Fitting a minibinder to a DUF1858 domain-containing protein, residue by residue

The residue to look at first on this target is a phenylalanine on a helix, a flat aromatic side chain that the binder's first helix lies against. Around it sit a methionine, a leucine, a proline and some glutamines, with an arginine toward one end and a glycine- and cysteine-containing stretch nearby. The site is mostly greasy, with a polar rim.

The target is a DUF1858 domain-containing protein: MADKITKDMTFFAVMQAYPQSLDVLRKHRLGCVGCMGAQNESLEQGANAHGIDVNALLKDLNDAVA

The starting design is an 83-residue helical minibinder: MSLEEVKMFNLYIMMILVEQKEEGEEFSEETIRRVEAIMDEIIDKAGDNMEEALAEFERAMKILGPDYAEVGERLIARYKARQ

The predicted pose of the binder on its target:
């Protein structure tokens, strides 16, 4: 089964296409990234900047939109 | 205002609600008033794109969950009452 959300996607693209992602991002402490204008940052870049495991984030995101 | 710009503001409203959401608790009156004020400004500037954007907003809020669906319906009803 192909994943809908990949690490190269921007936060803006993910949030716009998949509203379910907003709560997942909040729980990973990434909710403020969109509020702070980091919408063009990739999921990988944001996760790394915040010390978050991007693979865990991607799993949770894809589970939420499945 | 373009459809893309209206959609960005809709996302901004949703992010405010998500950031302020406490599990098992209702949104504060302060949070509700804040998002209502933003929506009022967007409605005045959205022009022809507002109906499509509101429909997308309502669908997205329902996807987020029942607490968000309820506040989404309240915000949409506010818009319709103004028109």
């Amino acid at each position: 089964m192909a994943d809908k959300i990949t690490k190269d996607m921007t936060f803006f693209a993910v949030m716009q296409a998949y509203p379910q992602s907003l709560d997942v991002l909040r729980k990973h402490r990434l909710g403020c990234v969109g509020c702070m204008g980091a919408q063009n940052e990739s999921l990988e870049q944001g996760a790394n900047a915040h010390g978050i495991d991007v693979n865990a984030l991607l799993k949770d995101l894809n589970d939420a939109v499945a | 205002m373009s459809l893309e710009e209206v959609k960005m503001f809709n996302l901004y409203i949703m992010m405010i609600l998500v950031e302020q959401k406490e599990e098992g608790e209702e949104f504060s009156e302060e949070t509700i008033r804040r998002v209502e004020a933003i929506m009022d400004e967007i409605i005045d500037k959205a022009g022809d794109n507002m109906e499509e954007a509101l429909a997308e907003f309502e669908r997205a809020m329902k996807i987020l969950g029942p607490d968000y669906a309820e506040v989404g319906e309240r915000l949409i009803a506010r818009y319709k009452a103004r028109q």

Nobody has made or tested any binder described here; structures and binding effects alike are computer predictions. Each variant is built on the template, meaning the best design so far, and its edits are kept only if it is predicted to beat that template.

In the starting design, helix 1 of the binder does most of the work. Its M8 and L11 pack against the target's F12, with L11 also reaching M15 and Q16. Binder M15 covers the target's M15, L22 and G34, and V18 sits on L22 and R26. Helix 3 adds A60 and L64 against P19, and I63 against Q20.

The first variant is K21E, in the loop after helix 1. K21 has no steady contact with the target. The edit is expected to hurt, so the template stays. The model finds no reliable placement for the variant, and since K21 touches nothing, the contacts don't explain the result.

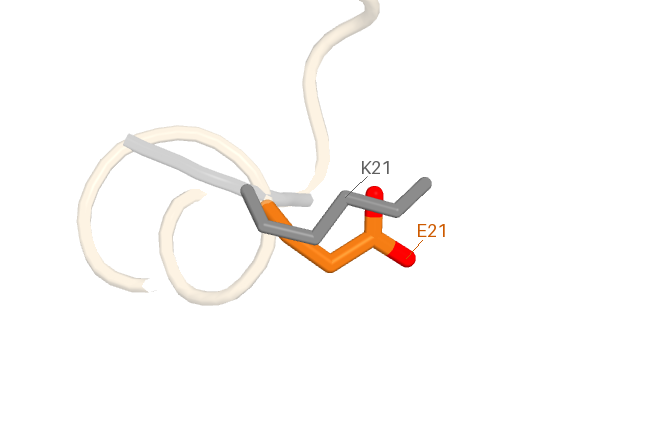
K21E laid onto the earlier design's pose, old side chain gray and new one orange, with no target residue (blue) close enough to be drawn. Only one of the repeated predictions is pictured each time, with dashes for its possible hydrogen bonds; a bond that most other predictions lack is treated as absent in the text.

Next comes L11E/E23V. L11 is in the middle of helix 1, against the target's F12, M15 and Q16, while E23 is in the loop and touches nothing steadily. The pair is computed to be unfavorable and is dropped. No dependable pose emerges. A charged glutamate probably suits the greasy F12 and M15 poorly, though E23V can't be cleared of blame.

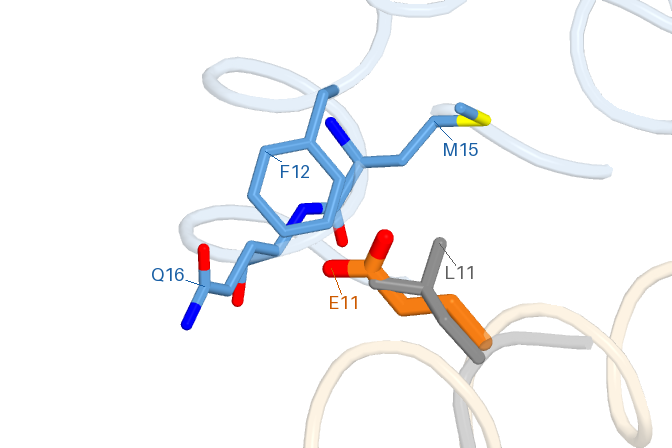
L11E laid onto the earlier design's pose, near target F12, M15 and Q16.

E19R is a change near the end of helix 1, where E19 makes only light contact with the target's R26, C32 and C35. This variant is less likely to bind, by the model, and the template is unchanged. The new arginine has no trustworthy position, but putting a positive charge near R26, itself positive, is a likely problem.

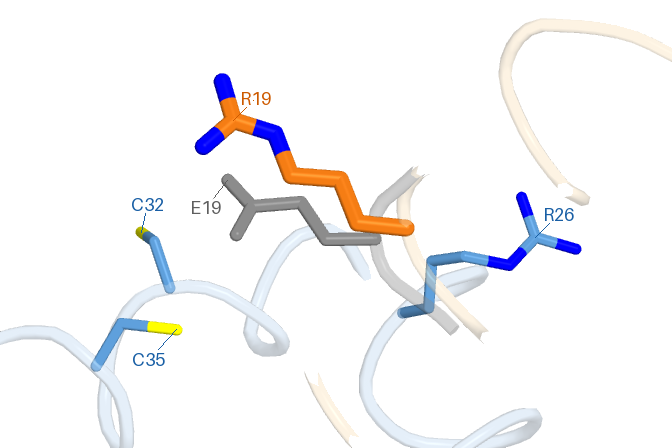
E19R laid onto the earlier design's pose, near target R26, C32 and C35.

The I63R/Y68K variant moves to the other side of the interface. I63, on helix 3, packs against the target's Q20; Y68, on helix 4, has no steady contact. Together the edits are expected to reduce affinity, and neither is kept. The interface can't be read with confidence here. Swapping a greasy side chain for a long charged one at 63 may be the cause, but this pair alone can't show it.

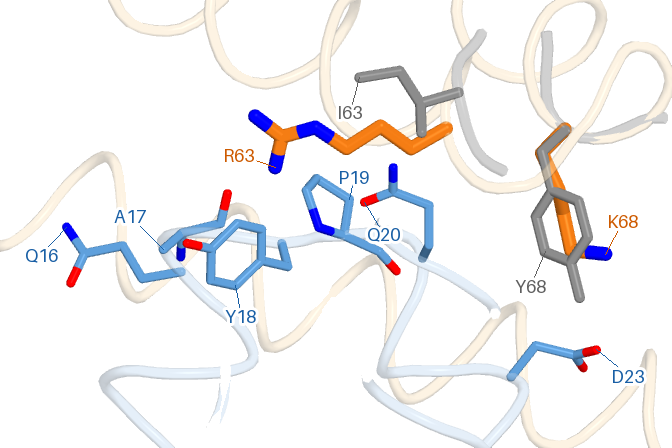
I63R/Y68K laid onto the earlier design's pose, with target residues including P19, Q20 and D23.

M14K changes a helix 1 residue that only grazes the target's L22. It is expected to hurt, and M14 stays. The variant gets no settled pose; a plausible reason is that a charged lysine gains little beside a leucine.

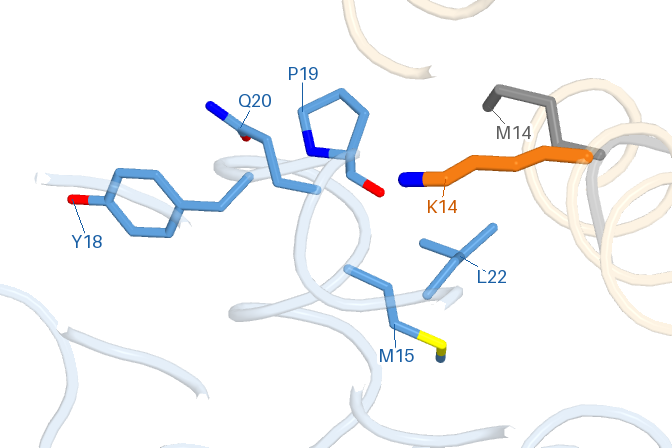
M14K laid onto the earlier design's pose, with target residues including L22, P19 and M15.

M8V/L11A trims two greasy residues at once: M8, which packs on F12, and L11, which packs on F12, M15 and Q16. The variant is computed to be unfavorable, so both originals remain. Its contacts can't be assigned reliably. Both new side chains are smaller, which probably leaves F12 less well covered, but the two edits aren't separated.

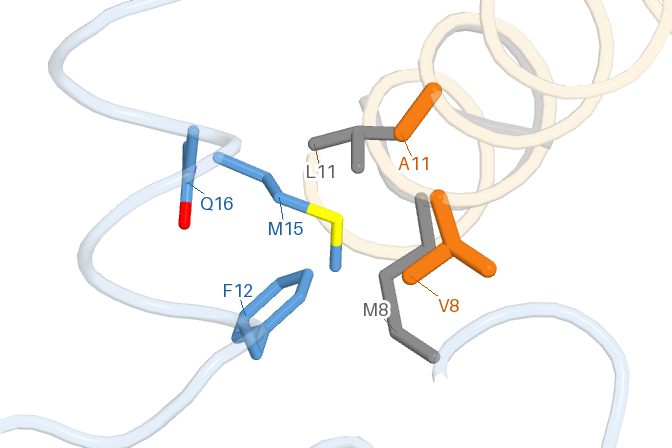
M8V/L11A laid onto the earlier design's pose, near target F12, M15 and Q16.

L11I/Y12Q reshapes the same stretch of helix 1. L11 has the contacts just described, and Y12 has no steady one. This variant is more likely to bind, by the model, and becomes the template. I11 keeps F12, M15 and Q16, Q12 lightly touches the target's C35 and M36, and the binder's K7 now packs on F12. Isoleucine is as greasy as leucine, which may be why the central contacts survive. How much each edit contributes is unknown.

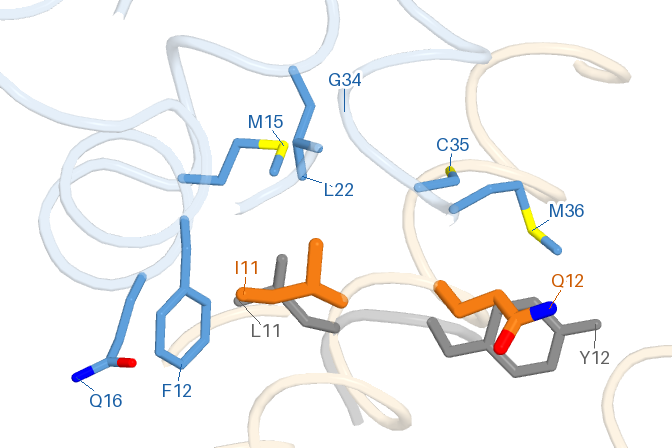
L11I/Y12Q, with target residues including F12, M15, Q16, C35 and M36.

On the new template, M15N replaces the binder methionine that packs against the target's L22 and G31. The edit is expected to hurt badly, and it is not carried forward. No confident arrangement is predicted for N15. Asparagine is shorter and polar, so it likely makes a poor partner for L22.

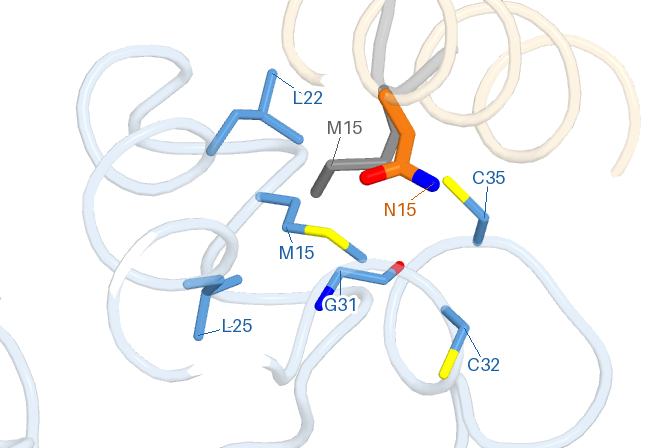
M15N laid onto the earlier design's pose, with target residues including L22, L25 and G31.

V18N/L64G touches both sides of the interface. V18, on helix 1, packs against the target's L22, D23 and R26; L64, on helix 3, packs against P19. The combination is computed to be strongly unfavorable, and the template holds. Neither new residue can be placed with confidence. One edit swaps a greasy side chain for a polar one and the other removes a side chain altogether, so lost greasy contact is the likely theme, with the shares unknown.

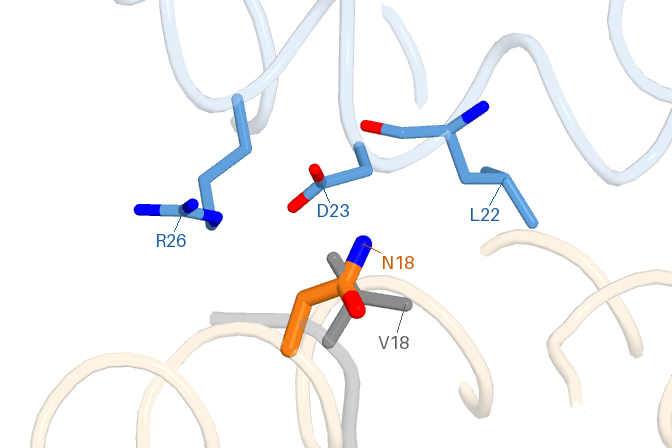
V18N laid onto the earlier design's pose, near target L22, D23 and R26.

I63R now appears by itself. In this template I63 packs on both P19 and Q20 of the target. The variant is less likely to bind, by the model, and isoleucine stays. The pose is again unreliable, but Y68 is untouched this time, so arginine at 63 is predicted to be harmful without any help. Its charge probably finds little to reward it beside P19.

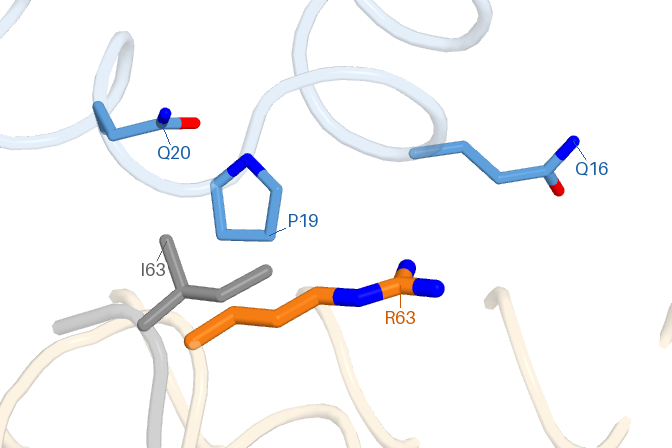
I63R, near target Q16, P19 and Q20.

E4I/M14E works on helix 1. E4 packs against F12 despite its charge, and M14 grazes L22. The pair is expected to reduce affinity sharply, so it goes no further. The model commits to no placement. A glutamate beside L22 may be part of the trouble, but the contacts don't say why a greasy residue at 4 fails to make up for it.

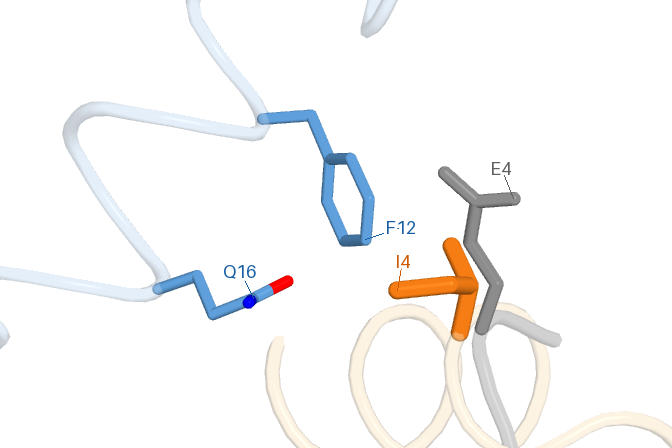
E4I laid onto the earlier design's pose, near target F12 and Q16.

M8V/I11E changes two neighbors on F12; I11 also covers the target's M15 and Q16. The variant is much less likely to bind, by the model, and is set aside. Its interface can't be trusted in detail. Glutamate puts a charge in the greasiest part of the site, the probable cause, although M8V comes along with it.

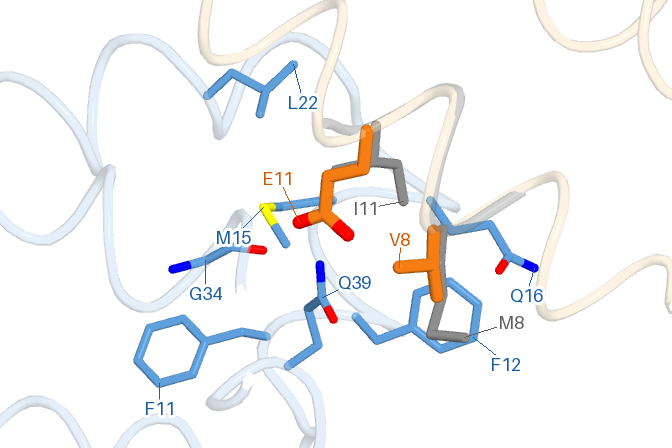
M8V/I11E laid onto the earlier design's pose, with target residues including F12, M15 and Q16.

I63V makes a gentle change on helix 3, where I63 packs on P19 and Q20. The model expects essentially no difference, so the template keeps its isoleucine. V63 holds both contacts, while K7 elsewhere loses its packing on F12. Valine is slightly smaller but just as nonpolar, which fits the neutral result.

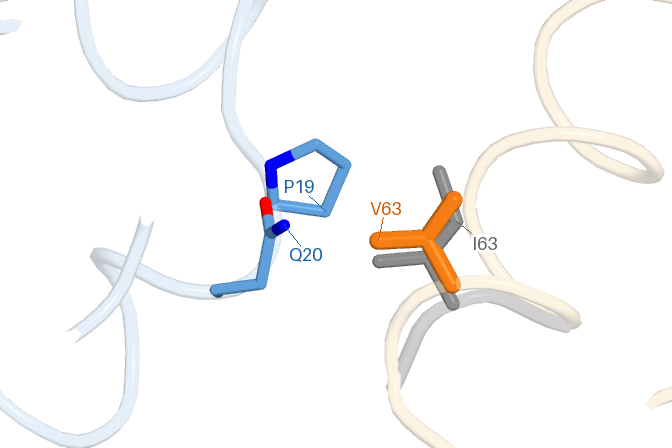
I63V, near target P19 and Q20.

K7Q/I43A pairs a contact residue with a distant one. K7, on helix 1, packs on the target's F12 and Q16; I43, on helix 2, touches nothing steadily. The variant is computed to be highly favorable and becomes the new template. Q7 keeps both contacts. Elsewhere, the backbone of M8 gains a hydrogen bond to Q39, I11 packs on Q39, and E56 forms a hydrogen bond to Q16. Those added contacts may account for the gain, but which edit brings them is unresolved.

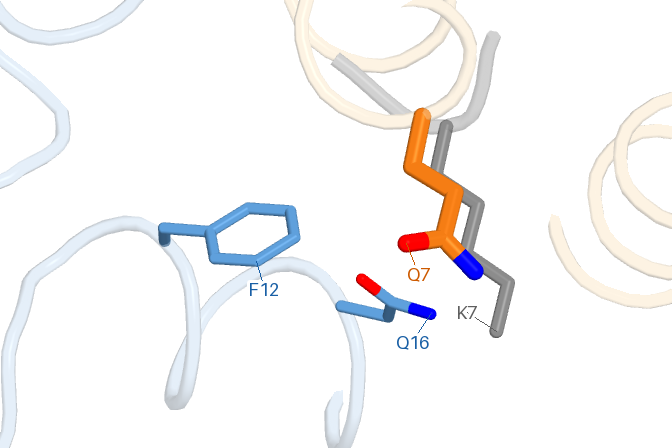
K7Q, near target F12 and Q16.

E19Q returns to the end of helix 1, where E19 lightly touches R26 and G31. The edit is expected to hurt a great deal, and glutamate remains. No firm pose is available. Glutamine gives up the negative charge near R26 without offering a greasy surface in exchange, a reasonable guess at the cause.

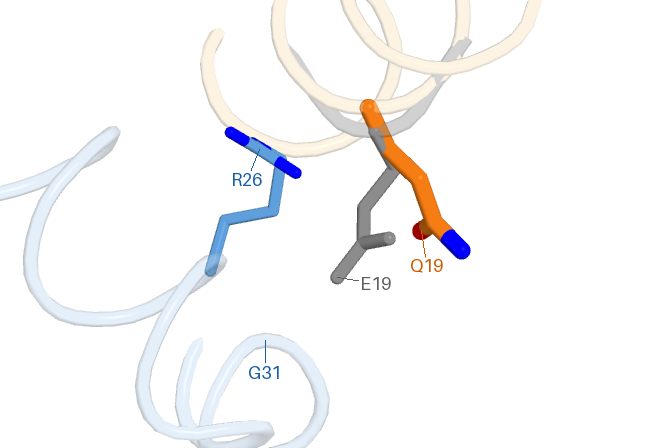
E19Q laid onto the earlier design's pose, near target R26 and G31.

F9M/E56N alters F9, a helix 1 aromatic on the target's M36, and E56, the helix 3 partner of Q16. Together they are expected to reduce affinity strongly, and both are rejected. M9 and N56 make no steady contact. The M8 backbone bond to Q39 goes too, as does I11's packing on Q39, while V18 picks up D23 and E22 picks up R26. The lost contacts likely outweigh the new ones, but the blame can't be divided.

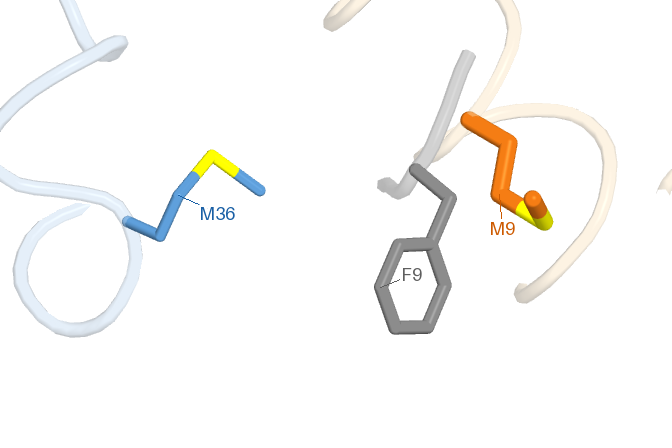
F9M, near target M36.

E5T changes a helix 1 residue that just brushes M36. The single edit is computed to be very unfavorable, so E5 stays. T5 touches nothing steadily, F9 lets go of M36, and the contacts of M8 and I11 with Q39 vanish, with only V18 on D23 gained. The shorter threonine probably can't reach M36, though why the wider contacts shift isn't clear.

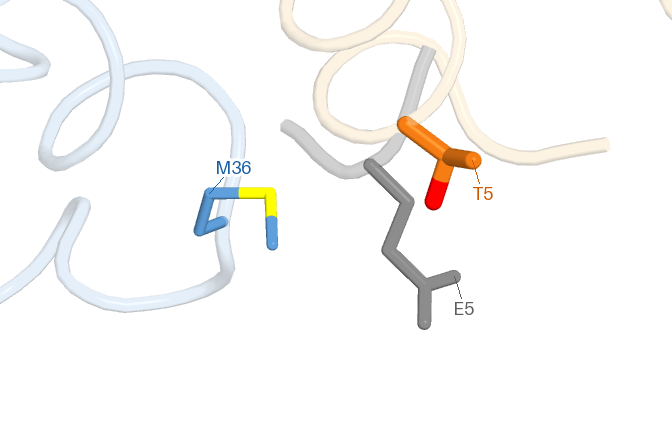
E5T, near target M36.

E4F/L64Y puts an aromatic at each of two contact positions: E4, which packs on F12, and L64, which packs on P19. The variant is much less likely to bind, by the model, and the template stands. Neither ring gets a dependable position. Both replacements are bulkier, so crowding is possible, but the contacts can't confirm it.

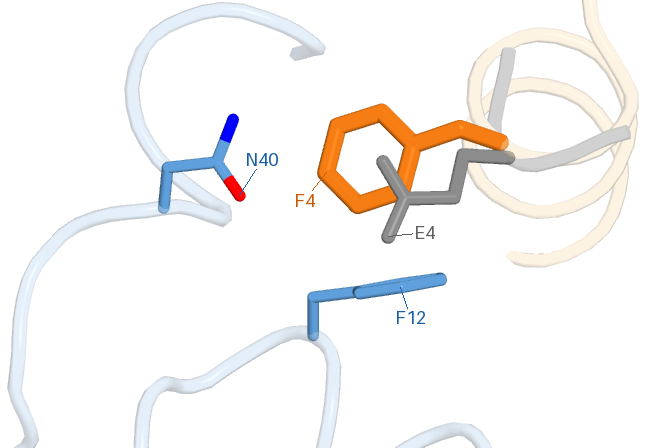
E4F laid onto the earlier design's pose, near target F12 and N40.

E19M tries one more side chain at the spot that lightly touches R26 and G31. This edit is expected to enhance affinity greatly, and it joins the template. M19 packs firmly on R26. Methionine also lacks glutamate's charge, but it brings a long, nonpolar side chain that can lie against the arginine, which likely explains why it fares better than glutamine or arginine.

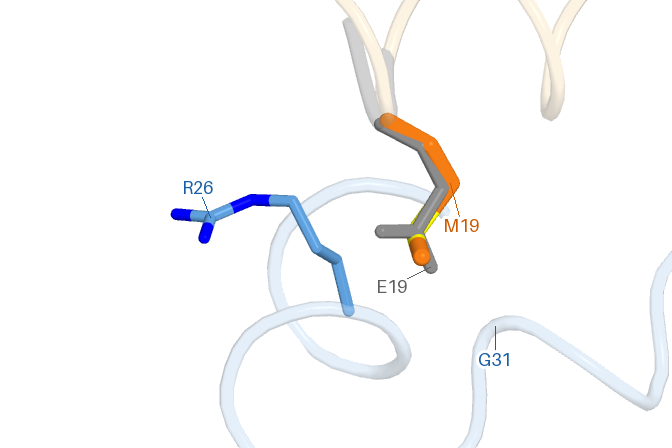
E19M, near target R26 and G31.

That variant is the overall best, predicted to be far better than the starting design. It carries L11I, Y12Q, K7Q, I43A and E19M: MSLEEVQMFNIQIMMILVMQKEEGEEFSEETIRRVEAIMDEIADKAGDNMEEALAEFERAMKILGPDYAEVGERLIARYKARQ

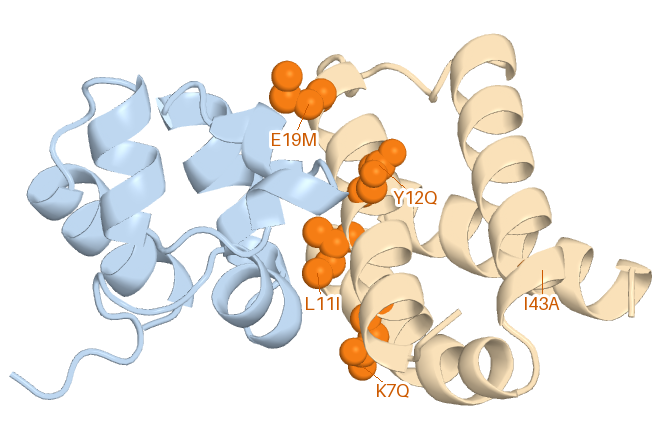
The whole final complex, target pale blue and binder pale orange, with the side chains that differ from the start as orange spheres.

So what does this target want from a binder? The predictions favor a mostly greasy helix 1 laid across F12, M15, L22 and M36. Position 11 needs a medium-sized nonpolar side chain: leucine and isoleucine both hold the central contacts, while alanine and glutamate appear only in losing pairs. Methionine at 15 looks important, since asparagine alone is predicted to be very costly. M8, F9 and V18 are best left nonpolar, with the caution that their replacements were always paired with other edits.

Near R26, a long nonpolar side chain at 19 is favored over glutamate, glutamine or arginine. At 14, avoid charge: lysine alone is unfavorable, and glutamate fails in a pair. On helix 3, P19 and Q20 accept isoleucine or valine at 63 but not arginine, and L64 is a sensible residue to keep.

The polar rim matters as well. Q7 sits well against F12 and Q16, E56 offers Q16 a hydrogen bond, and E5 is worth keeping beside M36. E4 also looks best left alone, as both greasy replacements lose, though never by themselves. The predictions therefore favor greasy contact at the center, selected polar residues around it, and caution even with edits that touch nothing, as K21E shows.